A phenylalanine sat on a loop of the putative peptidase YgaJ from Actinomycetes, and both helices of a 63-residue minibinder leaned against it. The structures and binding effects described here were all computed, and none was measured.

The target sequence: MTGTPTIALLGGGFSDDPDTLLDDYVLERAGRTRPKVCFLPTASGDAPGYIEAFHTAFAPRACEKSHLELFRRTVTDLRPFVLSQDIVYVGGGNTANMLAVWRVHGLDAILREAYEAGVVLCGISAGACCWFESAYSDSFGPPVPLADGLGLLPGSLCPHYDSEPERRPGYRAAVNARALPGGWAVDDGAAGLFADGRLVDVVTRTPGATLRRVDIGEDGSVGEVAQAARTLGRQRRAPGQPARRQLRSRSRD

The starting binder: HHSDGGDTDADRAELQAKIAILQKFVNEHQAGIKDSDHSKEKKADFRNDIELLEDEIADVAAQ

Computed backbone of the complex, before any changes:
């Protein structure tokens, strides 16, 4: 761990992808032979099937895996547990519910401390949204602006930009109306790495998928700029691990 | 500065504030169930979310 505050936004991973490319990318960010990886399934309500899928997907990897349940919490002192991790991996589900439950447990403040200490934060869907000040979220129905994210990254986040047809027009309209600040849209299959709050790398497992900057241009109207993305190579499947496409039937954020 | 173990009124107020936060989201999901524009699948998600949040409220209230 270098101590640089780092967040990886994932447009996929073990719950969605037929391969391991995005999860392997995240594991490499820790800079350790066997990083400690903690899964936070809070957005799903600590769904047992999601927890099992994480452990199955990460078992053949060179990492020390764990998960943290909050709905039936067993860890007494969250702070030393979270600060001991190399990577915190946040799953998808309901972004608003997750933020509320985190705040009840004080985990929001602990995650900010972990981030500043150089624990790598990452996540998919709700787990990407939560790091921003705001998001375009379907926590309460069709996607709408959701305020009061953790604010570790400035602006807003829209997941599923290319796979859910309402996302692109709705997010652009929300930014254009100033109902959301400018931010990032994430295509399924892409990942973006932020170091010290700045985008420093974009990778994709799917040609054409990337991160896109969505913001007000100099003419006062919304614009969209696709980022250059490096395509990850398909060198191998995870040893002993079947494709996990069906483990997550839908992303909810 | 106050002692962590000695301020029962502040502790109770904190628990009630936590419950109120969770109850607000329960109420929002209940409204979502009543909205005719939501799919059967989305309404099932809201019912599950309500159950989870109500369990959390009960856990907080038992502290």
């Amino acid at each position: 761990m270098t101590g640089t505050p780092t967040i990886a936004l994932l447009g996929g991973g073990f719950s969605d992808d037929p391969d391991t490319l995005l999860d392997d990318y995240v594991l490499e960010r820790a800079g350790r032979t066997r990083p400690k990886v903690c899964f936070l399934p809070t957005a799903s309500g600590d769904a047992p099937g999601y927890i099992e899928a994480f452990h199955t997907a990460f078992a053949p990897r060179a990492c020390e895996k764990s998960h943290l349940e909050l709905f039936r919490r067993t860890v007494t002192d969250l702070r030393p547990f979270v600060l001991s991790q190399d990577i915190v991996y946040v799953g998808g589900g309901n972004t608003a519910n997750m933020l509320a439950v985190w705040r009840v447990h004080g985990l929001d403040a602990i995650l900010r401390e972990a981030y500043e200490a150089g624990v790598v934060l990452c996540g998919i869907s709700a787990g990407a949204c939560c790091w921003f000040e705001s998001a375009y979220s379907d926590s309460f129905g069709p996607p709408v602006p959701l305020a009061d994210g953790l604010g570790l990254l400035p602006g807003s986040l829209c997941p599923h930009y290319d796979s859910e047809p309402e996302r692109r027009p709705g997010y652009r309209a929300a930014v254009n109306a100033r109902a959301l600040p400018g931010g990032w849209a994430v295509d399924d299959g892409a990942a973006g790495l932020f170091a010290d709050g700045r985008l420093v790398d974009v990778v994709t497992r799917t040609p054409g998928a990337t991160l896109r900057r969505v913001d007000i241009g100099e003419d006062g109207s919304v614009g969209e700029v696709a980022q250059a993305a490096r395509t990850l190579g398909r060198q191998r499947r995870a040893p002993g691990q079947p494709a996990r496409r069906q483990l997550r039937s839908r992303s909810r954020d | 500065h106050h002692s962590d173990g000695g301020d029962t009124d502040a502790d109770r107020a904190e628990l009630q504030a936590k419950i109120a936060i969770l109850q607000k989201f329960v109420n929002e999901h209940q409204a979502g169930i009543k909205d005719s524009d939501h799919s059967k699948e989305k309404k099932a998600d809201f019912r599950n979310d309500i159950e989870l949040l109500e369990d959390e409220i009960a856990d907080v209230a038992a502290q």

That phenylalanine was target F140. The site also took in a helical stretch from target A96 to H105 and loops bearing target G45 and F71. Each step made one or more substitutions in the current lead, initially the starting binder, and was compared with it. Residues belong to the binder unless marked as the target's.

The first step, D49Q, replaced an aspartate on the second helix that hydrogen-bonded to target N94. It was computed to be unfavorable and was dropped. The variant could not be placed reliably on the target, but a longer, neutral amide may have been a poor stand-in for the carboxylate.

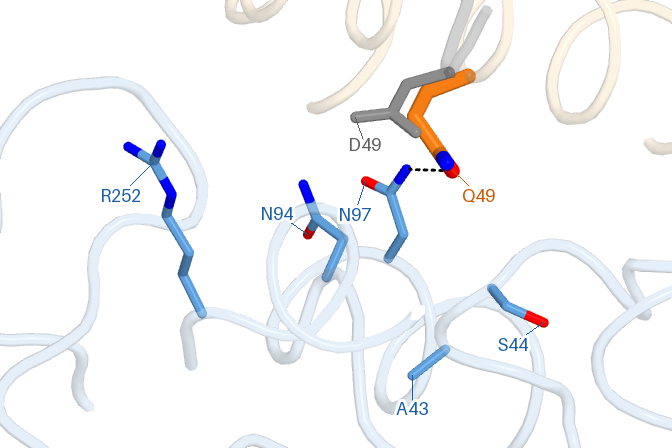
D49Q near target N94 and N97, with the old side chain gray, the new one orange and target residues blue. The close-ups each come from a single predicted structure, whose polar contacts are dashed; a bond that most other predictions lack is treated as absent in the text.

Next came H29S/E41Y/F46Q. H29 hydrogen-bonded to target N97 and, like F46, rested against target F140, while E41 had no steady partner. The trio was computed to be strongly unfavorable, and its binding geometry was uncertain. Removing two rings from around target F140 was a plausible cause, though the substitutions were not tested separately.

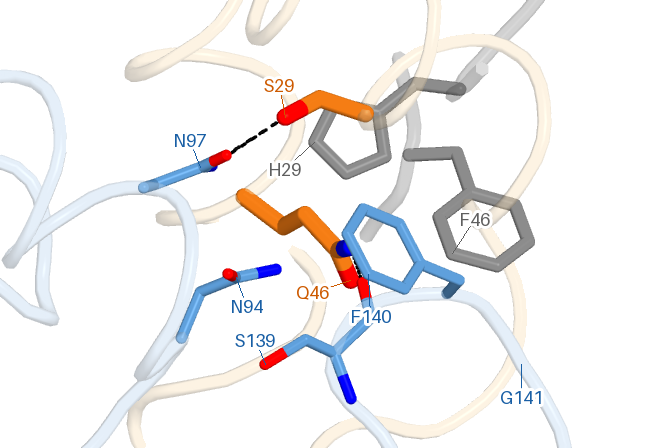
H29S and F46Q near target N97, S139 and F140.

E28D shortened a first-helix glutamate that lay against target F140. This step was computed to be highly unfavorable. No dependable model of the complex emerged; aspartate's shorter reach or lower helix propensity might have been responsible.

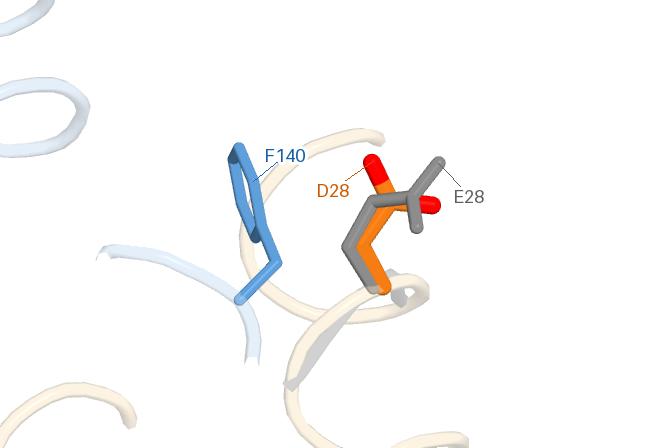
E28D beside target F140, overlaid on the earlier design's pose.

D59I put a hydrophobic side chain where an aspartate had only grazed target F71. Its computed effect was about neutral, so the current lead stood. I59 did pack against target F71, but H38 lost contact with target G141 and K42 lost its salt bridge to target D138, perhaps cancelling the gain.

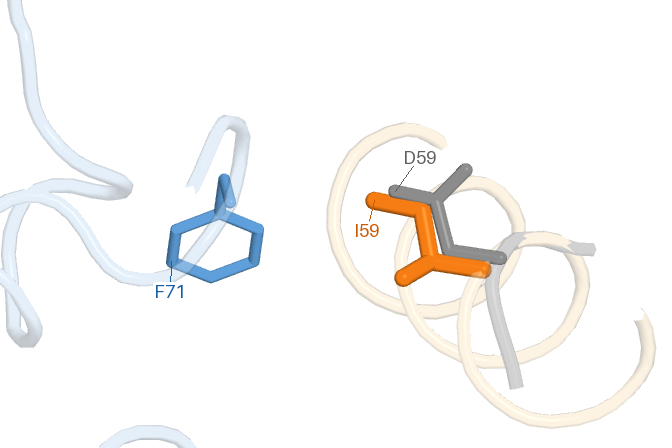
D59I beside target F71.

F46V/L53V/E56D shrank three side chains on the second helix. F46 had touched target F140, L53 had touched target N97, and E56 had met target F71 while hydrogen-bonding to target H105. Together they were computed to be very unfavorable. The binder's placement became unclear, possibly because the shorter side chains no longer reached their partners.

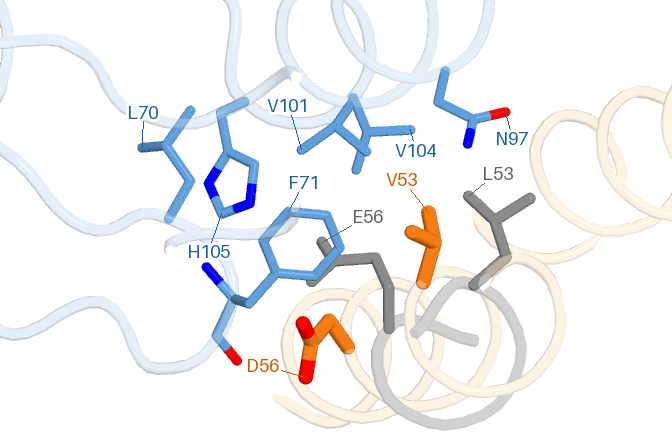
E56D and L53V near target F71, N97 and H105, overlaid on the earlier design's pose.

L52I changed the shape of a leucine nestled against target G45 and F71. The substitution was computed to be unfavorable by a wide margin, leaving no trustworthy pose. Isoleucine is the same size as leucine but branches closer to the backbone, so this patch probably depended on shape as well as hydrophobicity.

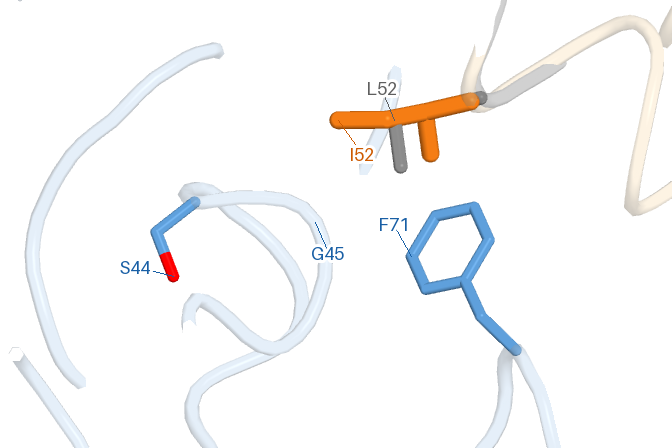
L52I near target G45 and F71, overlaid on the earlier design's pose.

E41R reversed the charge of a second-helix residue with no lasting target contact. It was computed to be strongly unfavorable, and the complex could not be modelled with confidence. Direct contacts did not explain this, although longer-range electrostatics may have mattered.

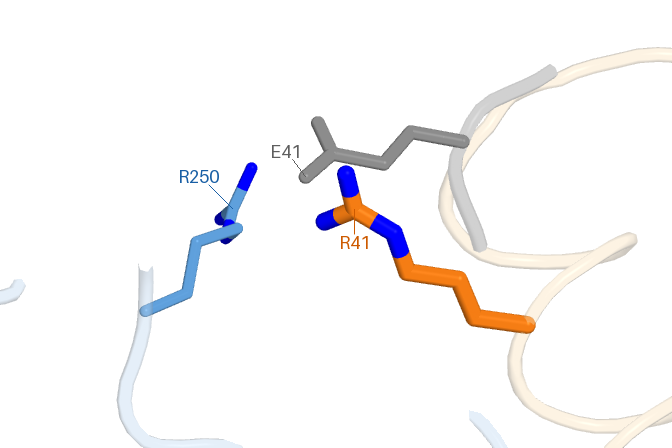
E41R and target R250, overlaid on the earlier design's pose.

H29K/H38W/E41W replaced the histidine beside target N97 and F140, a loop histidine resting on target G141 and P142, and the unpartnered E41. The computed outcome was heavily unfavorable, and the starting binder remained the current lead. Without a reliable structure, the loss of the H29 contacts could not be separated from the bulk of the tryptophans.

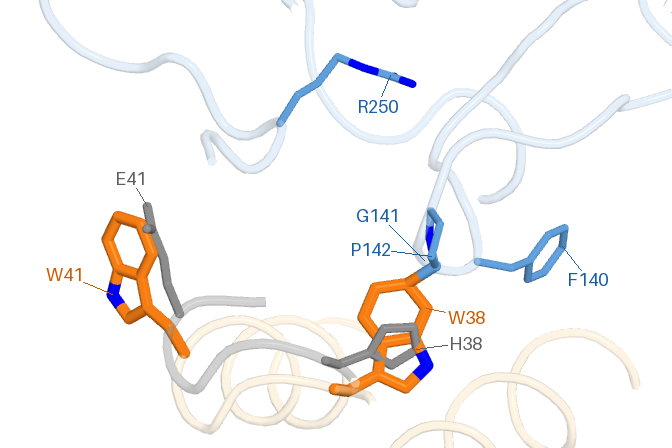
H38W and E41W with target F140, G141, P142 and R250.

K18L exchanged a first-helix lysine that lay against target V104 and hydrogen-bonded to its backbone. This was computed to be strongly favorable, and the variant became the current lead. L18 packed against target R103 and V104, while K42 gained a hydrogen bond to the backbone of target D138. Covering a valine with a nonpolar side chain was probably worth more than the lysine's hydrogen bond.

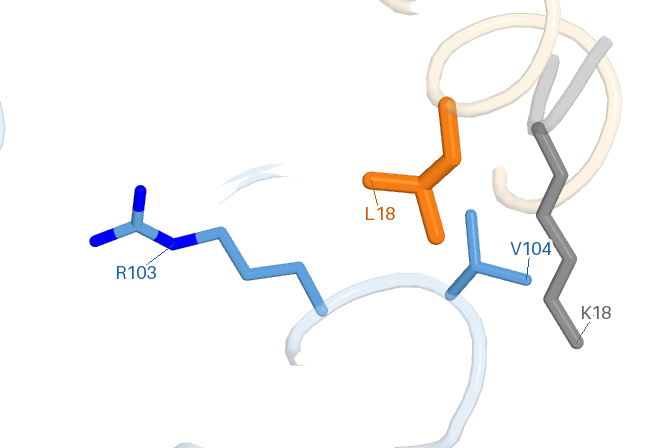
K18L beside target R103 and V104.

F25V removed a first-helix ring that touched target A96, A100 and F140. Computed to be favorable, it joined K18L in the current lead. V25 still reached target A96 and F140, and D49 now packed against target N97, although L18 let go of target R103 and K42 lost its new hydrogen bond. The smaller side chain may have let the helices seat more comfortably.

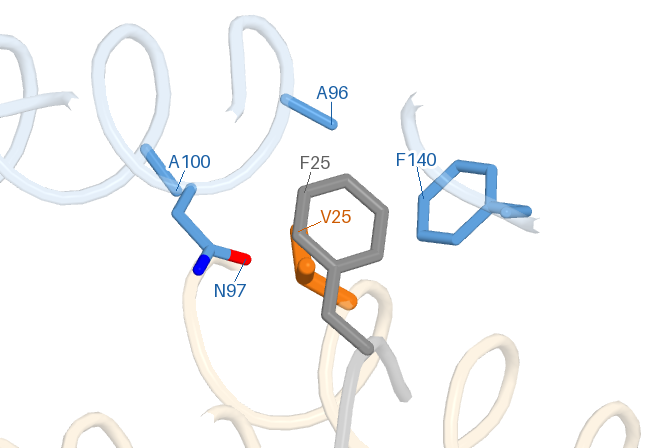
F25V among target A96, N97, A100 and F140.

H29Q offered an amide in place of the ring that bridged target N97 and F140. The step was computed to be unfavorable and was not kept. Q29 preserved both the hydrogen bond and the packing, so its own contacts gave no explanation. Nearby, V25 shifted from target A96 to N97, and L53 lost touch with target N97.

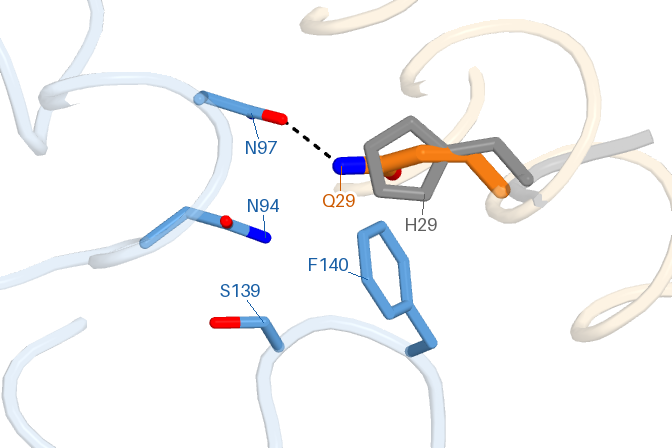
H29Q beside target N97 and F140.

E28D/F46Y/D49P altered two neighbors of target F140 along with D49, which by then hydrogen-bonded to target N97. The set was computed to be sharply unfavorable, with no credible bound arrangement. Proline could have disrupted the second helix, but E28D had already been costly alone in the starting binder, and the tyrosine's effect remained unknown.

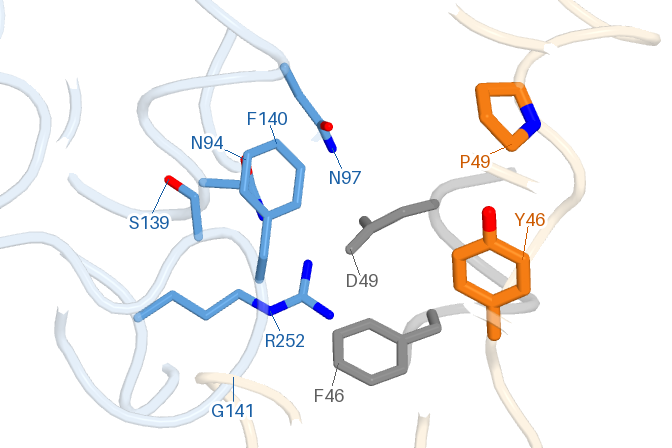
F46Y and D49P near target N94, N97 and F140, overlaid on the earlier design's pose.

I21M lengthened a first-helix residue that sat on target A100. The computed effect was unfavorable, so isoleucine stayed. M21 reached target R103 as well as A100, but L22 lost target V101. The longer, more flexible chain may have unsettled the packing next to it.

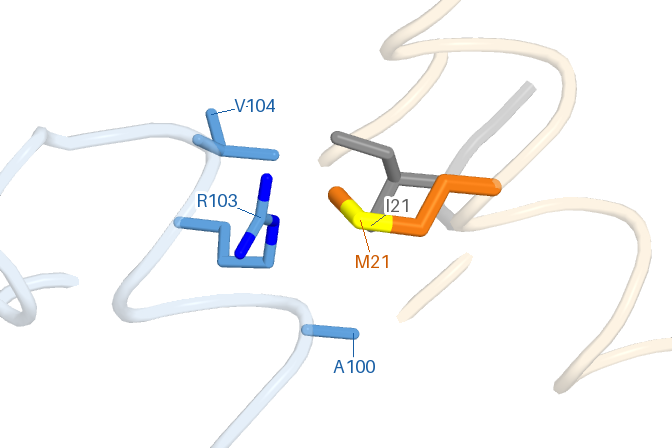
I21M near target A100, R103 and V104.

L18V/L22P/E56S involved both helices. L18 had touched target V104, L22 had covered target A100, V101 and V104, and E56 had hydrogen-bonded to target H105. This combination was computed to be unfavorable and was set aside. V18 and P22 held only target V104, S56 scarcely reached the target, and L52 lost target G45. Thinner hydrophobic coverage and a proline within a helix were both likely liabilities.

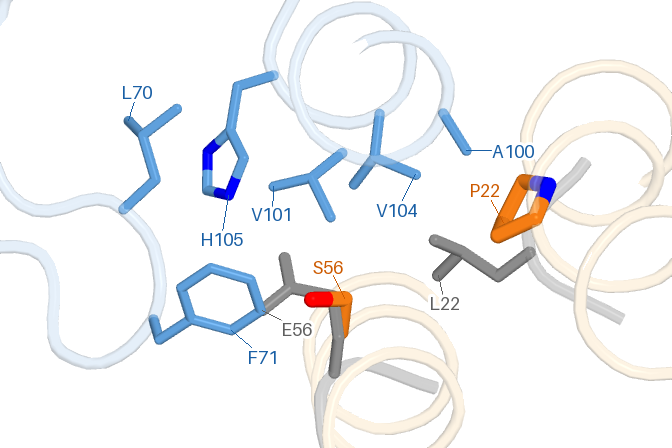
E56S and L22P near target F71, A100, V101, V104 and H105.

E28R/H38V/E56L replaced the glutamate against target F140, a histidine that now only brushed the target's F140 to P142 loop, and the glutamate bonded to target H105. The step was computed to be favorable, and all three substitutions were carried forward. R28 kept the contact with target F140, V38 remained peripheral, L56 packed against target V101, and K42 regained its hydrogen bond to the backbone of target D138. Leucine may have suited the nonpolar patch while arginine supplied enough reach, but no single substitution could be credited.

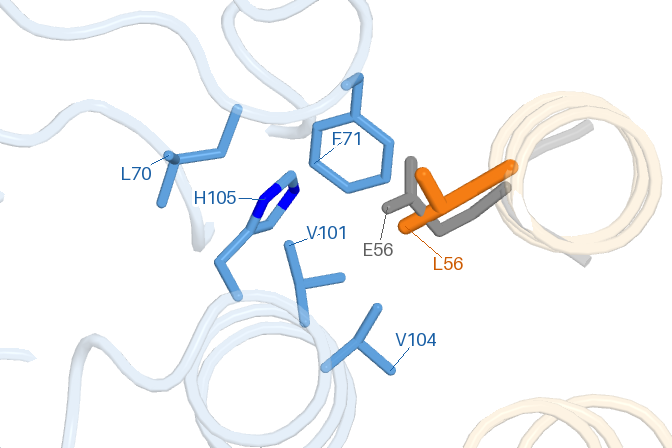
E56L near target F71, V101, V104 and H105.

The best design overall carried K18L/F25V/E28R/H38V/E56L, a combination computed to be far more favorable than the start, with a confidently modelled interface.

Its sequence: HHSDGGDTDADRAELQALIAILQKVVNRHQAGIKDSDVSKEKKADFRNDIELLEDLIADVAAQ

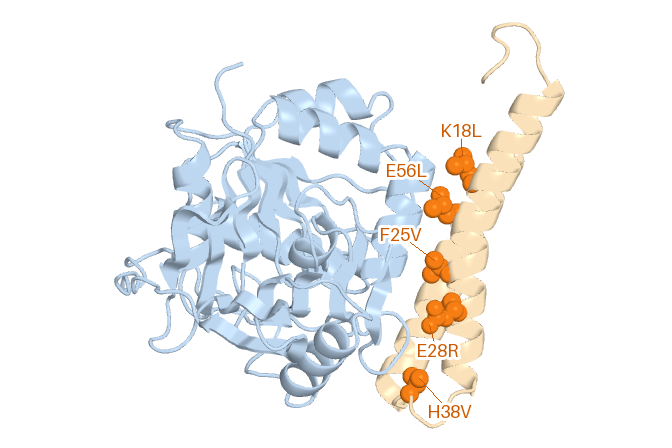
The final complex, with the target pale blue, the binder pale orange and side chains that differ from the start as orange spheres.

Along the target's A100 to V104 stretch, the predictions favored aliphatic side chains: leucine at binder position 18 most clearly, alongside I21, L22 and L56. Over target G45 and F71, they preferred leucine to isoleucine at position 52. Around target F140, they favored a compact V25, a long side chain at 28 and histidine at 29, with F46 retained in every lead. The modelled polar anchors were H29 and D49 on target N97, K42 on target D138, and D45 and D49 near target R250, with which D49 formed a salt bridge.

The predictions argued against aspartate at 28, glutamine at 29 or 49, methionine at 21 and arginine at 41. Helical prolines and smaller replacements for F46 also looked worth avoiding, although both were tested only alongside other substitutions.